# Substitutions in a minibinder against a DUF1931 domain-containing protein

A site that mixes exposed aliphatic side chains with charged groups poses a double problem. A binder must cover the nonpolar surface closely enough to displace water, yet leave nearby polar groups either solvated or paired. The largely helical site considered here, on a DUF1931 domain-containing protein from Streptomycetaceae, is of this kind.

Target sequence: MTVMSIARFERFFRAAAGLDVDKNDLKRYSDFVDAKLYDLLTVAQATAKADRRDIIRTSDLPITKGLQESIHHFRKIDQEVELKPILEQLATHPALDRTPDEETEAAYPDIIGGLSLALAQSFKILHPDLKNPQTQHWDEARAVFDLLL

Starting minibinder, 73 residues: SEIERADPILRAHRRRLEELQPQLLDLLEAAMKSGDPADARAFREVLAEAQRVLRRWQRRMRELGGSGPRKRQ

Here is the predicted structure of the unmutated complex.
């Protein structure tokens, strides 16, 4: 199971952006997707609160047109890579004051997939010749996405 | 923050970052769609400006707060 998860992770980054990632990058990846999902849910929670609701709905999530397009492209790549089932297992329930509804939680793997596609392609946009992202590249990508959200 | 609201320089930097953010999103999306090196360069140029503004914001916050790690010496 763990070996299968690593192989799908590696295949995804190669398919998405021609990048060589390995098991040592899994924590950096997991931390990135957890942080960005939490950021989206924090905004969604504020929207639900402003609307006087105790439940976060999918419409509360600030999904940009670009992120929606990245989700679409993730789905295309994932037909062969099959990373999405692993993302379903990785999706955590961050500590929030409002509860996401069932539809919102069901959307997490696709949202994480779209973020993963954008991340993979951003490595090449930042460094066109990059093949094997190092710690500084992962840190840079995190900082860039912090500016975007 | 209360410090940011009270300081015109911090507010100016915040405003500039808010102007740059949608440009960064548009440029990233364009670079992803096209795969064109020119679009990637355009993104990196605006990113560099946003990073400079963020560094100025951070420096000003430290100057006004005076409470960074150096206060413990």
């Amino acid at each position: 199971m763990t070996v299968m998860s690593i192989a799908r992770f590696e295949r995804f980054f190669r398919a998405a952006a021609g990048l060589d990632v390995d098991k040592n990058d899994l924590k950096r990846y997991s931390d990135f997707v957890d942080a960005k999902l939490y950021d989206l849910l924090t905004v969604a929670q504020a929207t639900a609160k402003a609307d006087r609701r105790d439940i976060i709905r999918t419409s509360d999530l600030p999904i940009t047109k670009g992120l929606q397009e990245s989700i679409h492209h993730f789905r295309k790549i994932d037909q062969e890579v099959e990373l999405k089932p692993i993302l379903e297992q990785l999706a955590t329930h961050p500590a929030l004051d409002r509860t996401p509804d069932e539809e919102t939680e069901a959307a997490y793997p696709d949202i994480i997939g779209g973020l993963s596609l954008a991340l993979a392609q951003s490595f090449k946009i930042l460094h066109p010749d990059l093949k094997n992202p190092q710690t500084q590249h992962w840190d840079e990508a995190r900082a860039v996405f912090d500016l975007l959200l | 923050s209360e410090i940011e609201r009270a300081d015109p320089i911090l507010r100016a930097h915040r405003r500039r970052l808010e102007e740059l953010q949608p440009q960064l999103l548009d440029l990233l999306e364009a670079a992803m769609k096209s795969g064109d090196p020119a679009d990637a360069r355009a993104f990196r140029e605006v990113l560099a400006e946003a990073q400079r503004v963020l560094r100025r914001w951070q420096r000003r916050m430290r100057e006004l707060g005076g409470s960074g790690p150096r206060k413990r010496q």

All structures and outcomes below are computed rather than measured, with each change in binding reflecting how a predictive model judges that variant's interface.

In the starting design, the binder's second helix lays Gln21, Leu24 and Leu25 against target Leu148. Further along, Ala31 meets target Ile125, Met32 spans target Ala118, Gln121 and Ile125, and Lys33 forms a salt bridge with target Glu69. From the third helix, Ala40, Phe43 and Arg44 gather around target Ile125 and Leu126, while Leu47 rests on target Val144.

Each trial alters the best design so far, called the template, and is compared with it. Substitutions always refer to the binder.

## Trial 1: Q58E

Gln58, in the third helix, has no persistent contact with the target. Exchanging its amide for a carboxylate is predicted to be advantageous, and Q58E enters the template. Glu58 finds no steady partner on the target either, so the contacts do not explain the gain.

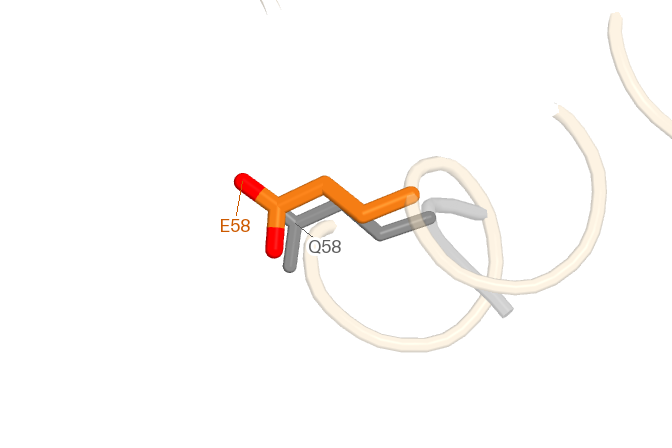
Q58E, with the old side chain gray and the new one orange; target residues, blue in the close-ups, are too distant to appear here. Throughout, dashed lines are the polar contacts of just the one model drawn; a bond that most other predictions lack is treated as absent in the text.

## Trial 2: L28V + E29Y

In the second helix, Leu28 grazes target Ile125 and Leu148, while Glu29 lies against target Gly66, near the like charge of target Glu69. Together, the substitutions are predicted to be severely damaging, and neither is kept. The binder can no longer be placed reliably. Valine is shorter than leucine and less suited to a helix, and tyrosine adds bulk, but this trial alone cannot separate their effects.

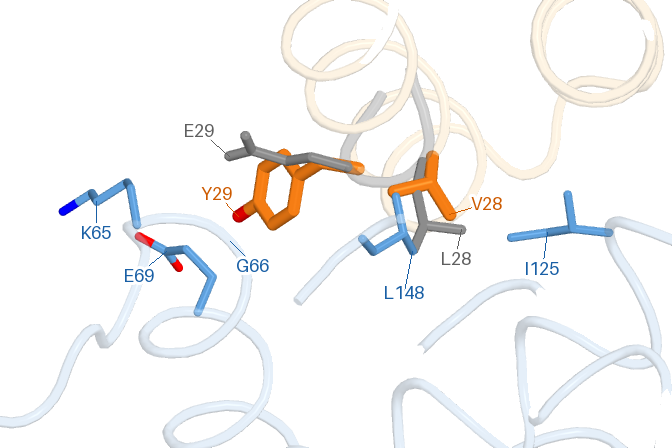
L28V + E29Y, with target Lys65, Gly66, Glu69, Ile125 and Leu148.

## Trial 3: Q21F

Binder Gln21 rests against target Leu148 and hydrogen bonds to its backbone. Phenylalanine here is predicted to be highly damaging, so glutamine stays. No dependable bound arrangement emerges. The ring cannot make the hydrogen bond, which may account for the loss, although its bulk could also contribute.

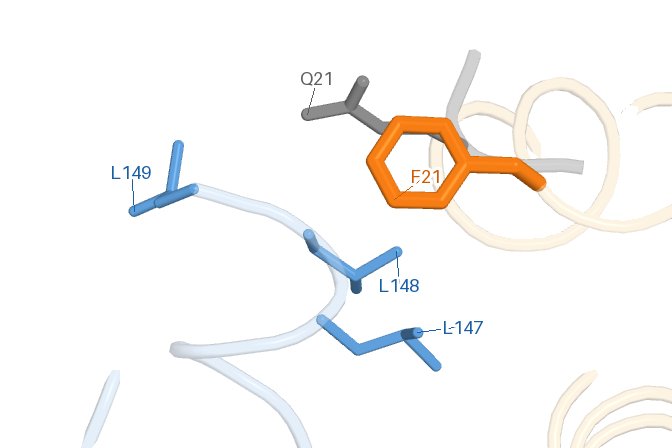
Q21F beside target Leu147, Leu148 and Leu149.

## Trial 4: Q21G

Glycine removes the side chain with which Gln21 reaches target Leu148. The predicted effect is again severely damaging, and the template is unchanged. The binder's position becomes uncertain. Since both a large ring and an absent side chain fail, the missing hydrogen bond is a plausible common cause, though glycine may also loosen the helix.

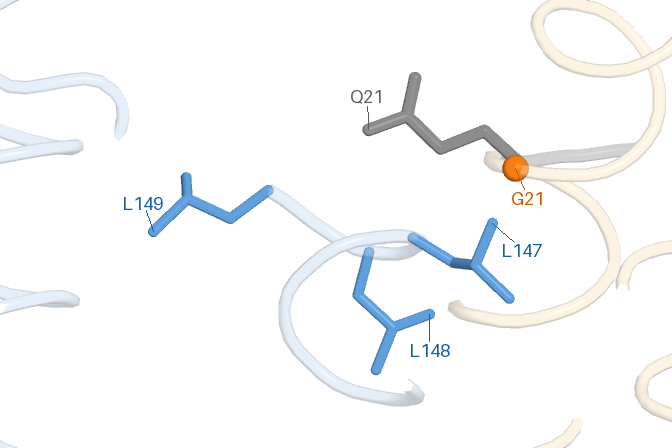
Q21G superimposed on the earlier design's pose, with target Leu147, Leu148 and Leu149.

## Trial 5: L28G + R72I

Leu28 makes only glancing contact with target Ile125 and Leu148, and Arg72, in the binder's terminal loop, leans on target Leu149. This pair is predicted to be strongly damaging and is set aside. There is no trustworthy complex to inspect. Both variants lacking Leu28 have fared badly, hinting that it matters more than its light contacts imply, but each carries a second substitution.

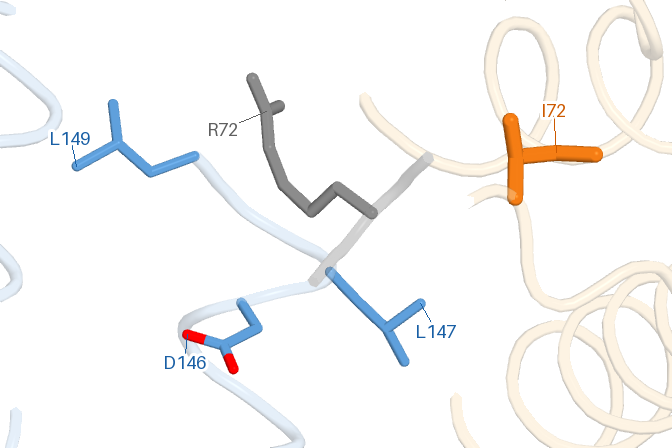
R72I, with the variant overlaid on the earlier design's pose, near target Asp146, Leu147 and Leu149.

## Trial 6: K71N

Lys71, in the same loop, forms a salt bridge with target Asp39. Neutral asparagine is predicted to be tolerated, with essentially no change, and the template keeps lysine. Asn71 makes no lasting target contact. The salt bridge therefore seems to contribute little, as is common for ion pairs on flexible, solvated segments.

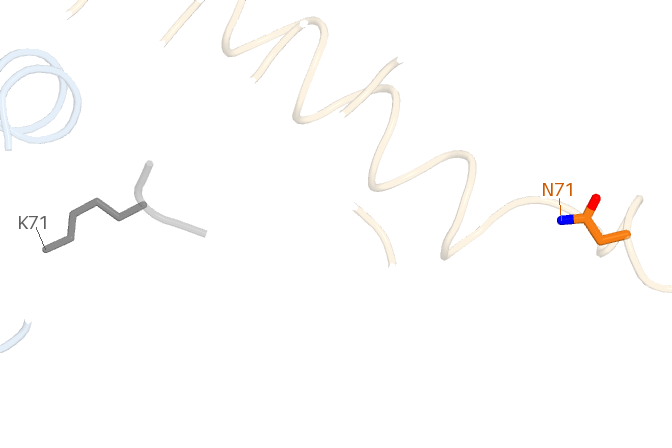
K71N, with the old binder overlaid on the new pose and no target residue near enough to draw.

## Trial 7: L17M + A40W

Leu17 of the second helix brushes target Leu147, and Ala40 of the third sits against target Ile125. Methionine and tryptophan together are predicted to be very damaging, and both are dropped. The model finds no convincing placement. An indole in place of a methyl group could crowd target Ile125, though a contribution from L17M cannot be excluded.

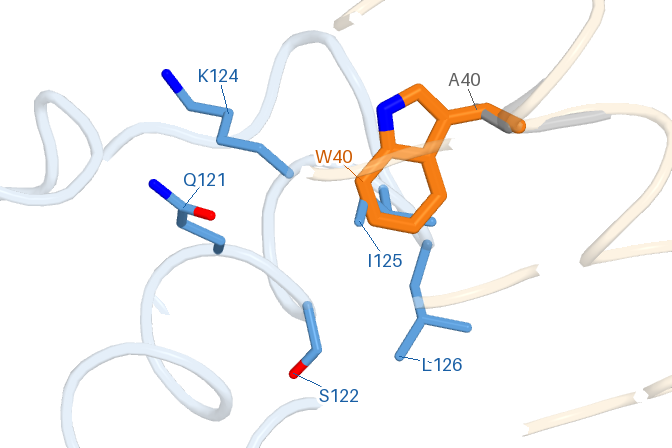
A40W, with the variant placed on the earlier design's pose, beside target Gln121, Ser122, Lys124, Ile125 and Leu126.

## Trial 8: F43L + K71R

Binder Phe43 contacts target Ile125, and Lys71 pairs with target Asp39. These conservative substitutions are predicted to be tolerated, but they bring no clear gain and are not adopted.

The binder shifts on the target. Leu43 now meets target Leu126, while Arg71 has no steady partner. The hydrogen bond from Gln21 moves from the backbone of target Leu148 to that of Leu147, Arg44 gains one to the backbone of target Leu126, and Ala40 reaches target Pro128. Meanwhile, Ala31 leaves target Ile125 and Met32 leaves target Ala118. Gains and losses appear to balance.

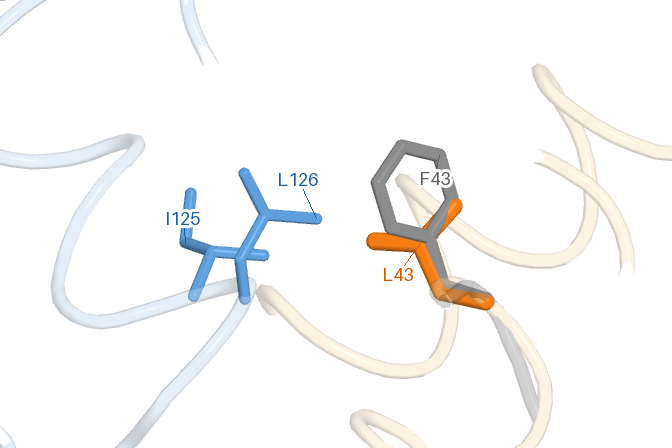
F43L, with the old binder superimposed on the new pose, near target Ile125 and Leu126.

## Trial 9: A31L

The methyl group of Ala31, in the second helix, touches target Ile125. Enlarging it to leucine is predicted to be severely damaging, so alanine remains. No well-defined binding mode is found. Probably the helix approaches the target too closely here to admit a larger side chain, however hydrophobic.

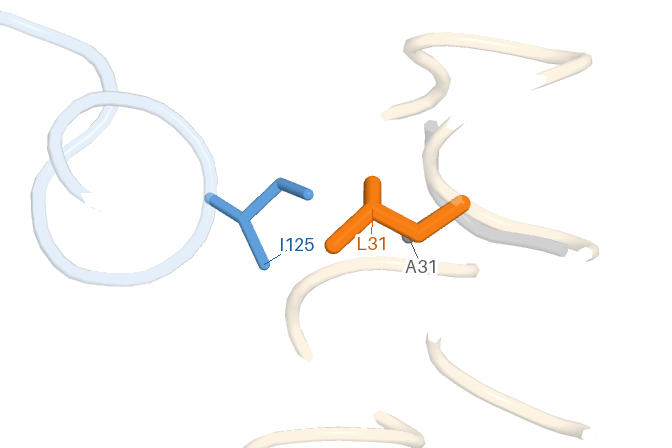
A31L overlaid on the earlier design's pose, next to target Ile125.

## Trial 10: R72F

Loop residue Arg72 lies against target Leu149. Phenylalanine in its place is predicted to be advantageous, and R72F joins Q58E in the template. Phe72 holds no steady target contact in this model, leaving the improvement without a structural explanation. Arginine is evidently dispensable, which points toward L28G as the problem in trial 5, although isoleucine need not behave like phenylalanine.

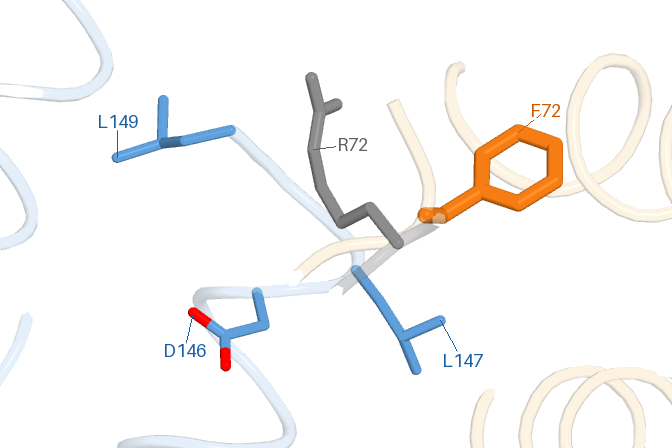
R72F with target Asp146, Leu147 and Leu149.

## Trial 11: L25Y

Leu25, in the second helix, makes a nonpolar contact with target Leu148. Tyrosine is predicted to be highly damaging and is not retained.

Tyr25 nevertheless keeps that contact, reaches target Thr64 and hydrogen bonds to the backbone of target Leu148. Elsewhere, target Lys65 loses both a salt bridge with binder Glu29 and an unfavorable proximity to binder Lys33. These changes do not readily explain so large a loss. The bigger, more polar ring may fit poorly, and added contacts clearly need not improve predicted binding.

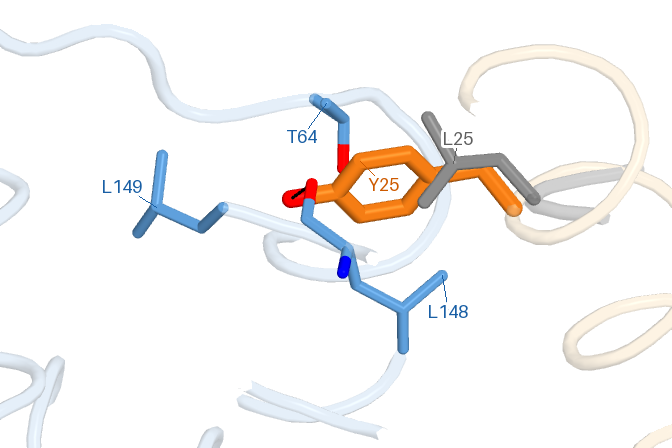
L25Y among target Thr64, Leu148 and Leu149.

## Trial 12: R70H

Arg70, in the binder's loop, holds its positive charge near target Arg142. Histidine is predicted to be tolerated, with no appreciable effect, and the template stands. His70 has no regular contact with the target. Removing the like-charge pairing brings no evident benefit, so the repulsion is probably weak.

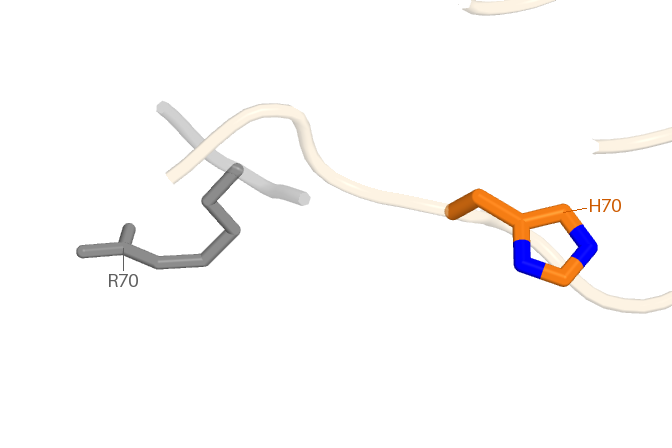
R70H, with the old binder placed on the new pose and no target residue within drawing range.

## Trial 13: R44K + R70F

Arg44, in the third helix, rests on target Leu126 and hydrogen bonds to the backbone of target Ile125, while Arg70 lies near target Arg142. The combination is predicted to be advantageous, and both substitutions pass into the template.

Lys44 preserves the arginine's contacts and also bonds to the backbone of target Leu126. Phe70 has no steady partner, but binder Phe72 now settles on target Leu147, and Ala40 loses touch with target Ile125. Lysine's ammonium group may suit the carbonyls exposed where the target helix ends. Neither substitution is tested alone, however, so the credit belongs to the pair.

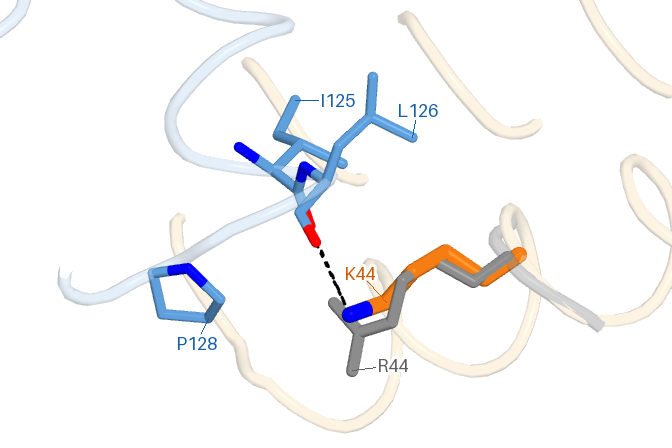
R44K beside target Ile125, Leu126 and Pro128.

## Trial 14: L17V

Binder Leu17 only just reaches target Leu147. Shortening it to valine is predicted to be tolerated, leaving matters much as they were, and leucine is kept. Val17 makes the same faint contact, and Phe72 gains one with target Leu149. Position 17 appears peripheral, which is consistent with A40W causing the loss in trial 7, though methionine is untested alone.

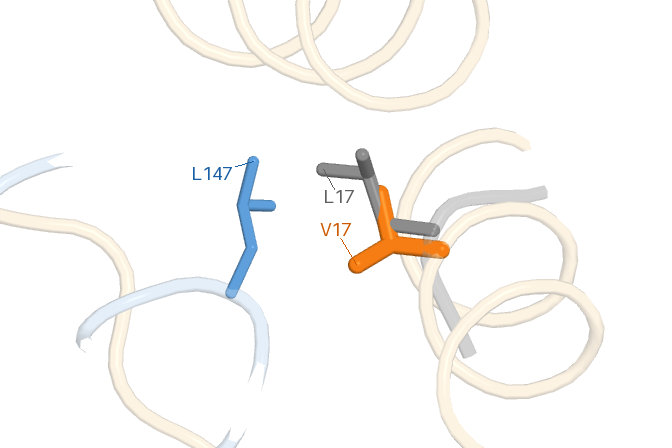
L17V near target Leu147.

## Trial 15: Q21R

Arginine replaces Gln21, the hydrogen-bonding partner of target Leu148. The substitution is predicted to be tolerated, roughly matching the template, and is not carried forward. Arg21 maintains both the packing and the backbone hydrogen bond, and extends to target Leu149. Taken with phenylalanine and glycine, which were tried on an earlier template, this suggests that position 21 needs a long side chain able to donate a hydrogen bond.

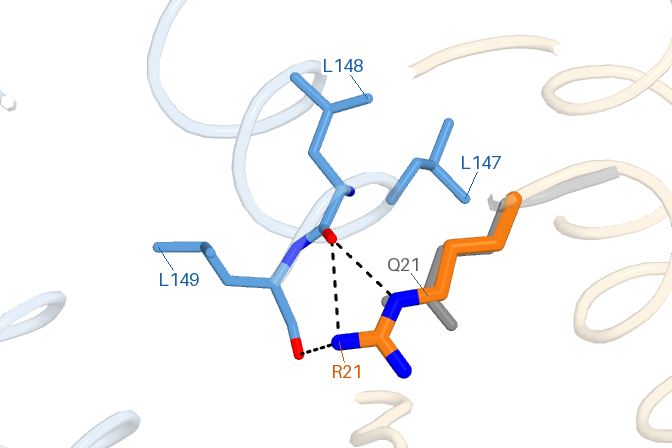
Q21R with target Leu147, Leu148 and Leu149.

## Trial 16: E29Y

Binder Glu29 sits close to the negative charge of target Glu69. Tyrosine alone is predicted to be tolerated, with a neutral overall effect, so glutamate stays.

Tyr29 lies across target Gly66, Leu67 and Ser70, Met32 gains target Leu117, and Phe72 gains target Leu149. The salt bridge from Lys33 to target Glu69 disappears, perhaps offsetting the new packing. By inference, L28V is the likelier cause of the loss in trial 2, although the template has since changed.

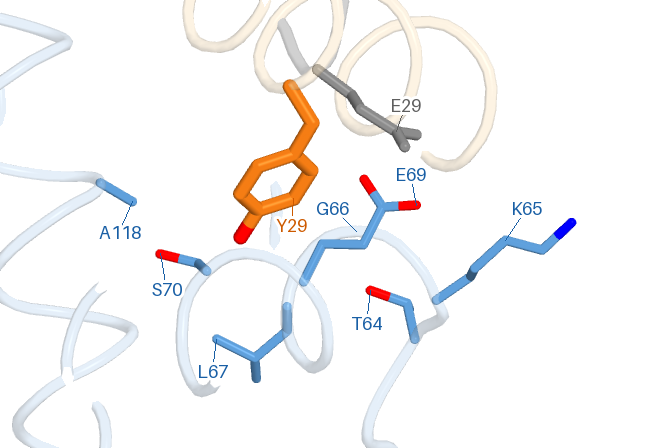
E29Y with nearby target residues, including Gly66, Leu67, Glu69 and Ser70.

## The resulting design: R44K + Q58E + R70F + R72F

The best design overall is the template established in trial 13. Its interface is modelled with confidence, and its predicted binding is far better than that of the start.

Final sequence: SEIERADPILRAHRRRLEELQPQLLDLLEAAMKSGDPADARAFKEVLAEAQRVLRRWERRMRELGGSGPFKFQ

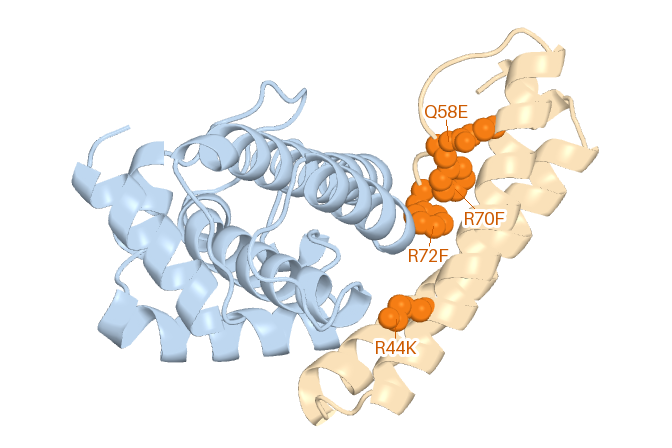
The final complex, with the target pale blue, the binder pale orange and the side chains that differ from the start as orange spheres.

## What this target wants from a binder

The predictions favor a binder that covers the nonpolar patches around target Leu148 and Ile125 while donating hydrogen bonds to the backbone at each. At the first patch, this means glutamine or arginine at binder position 21 and leucine at 25. At the second, it means a small alanine at 31, nonpolar side chains such as Met32 and phenylalanine or leucine at 43, and a long donor at 44, which is lysine in the best design. Binder Leu47 and Leu54 extend the packing to target Val144 and Leu147, though neither is varied.

The models also favor Glu58, Phe72 and, together with Lys44, Phe70, for reasons the contacts leave largely unclear. Positions 17, 29 and 71 accept some variation. The predictions argue against removing the donor at 21, placing tyrosine at 25 or enlarging Ala31. With less certainty, because the evidence comes from paired substitutions, they also discourage shortening Leu28 or putting a bulky ring at 40.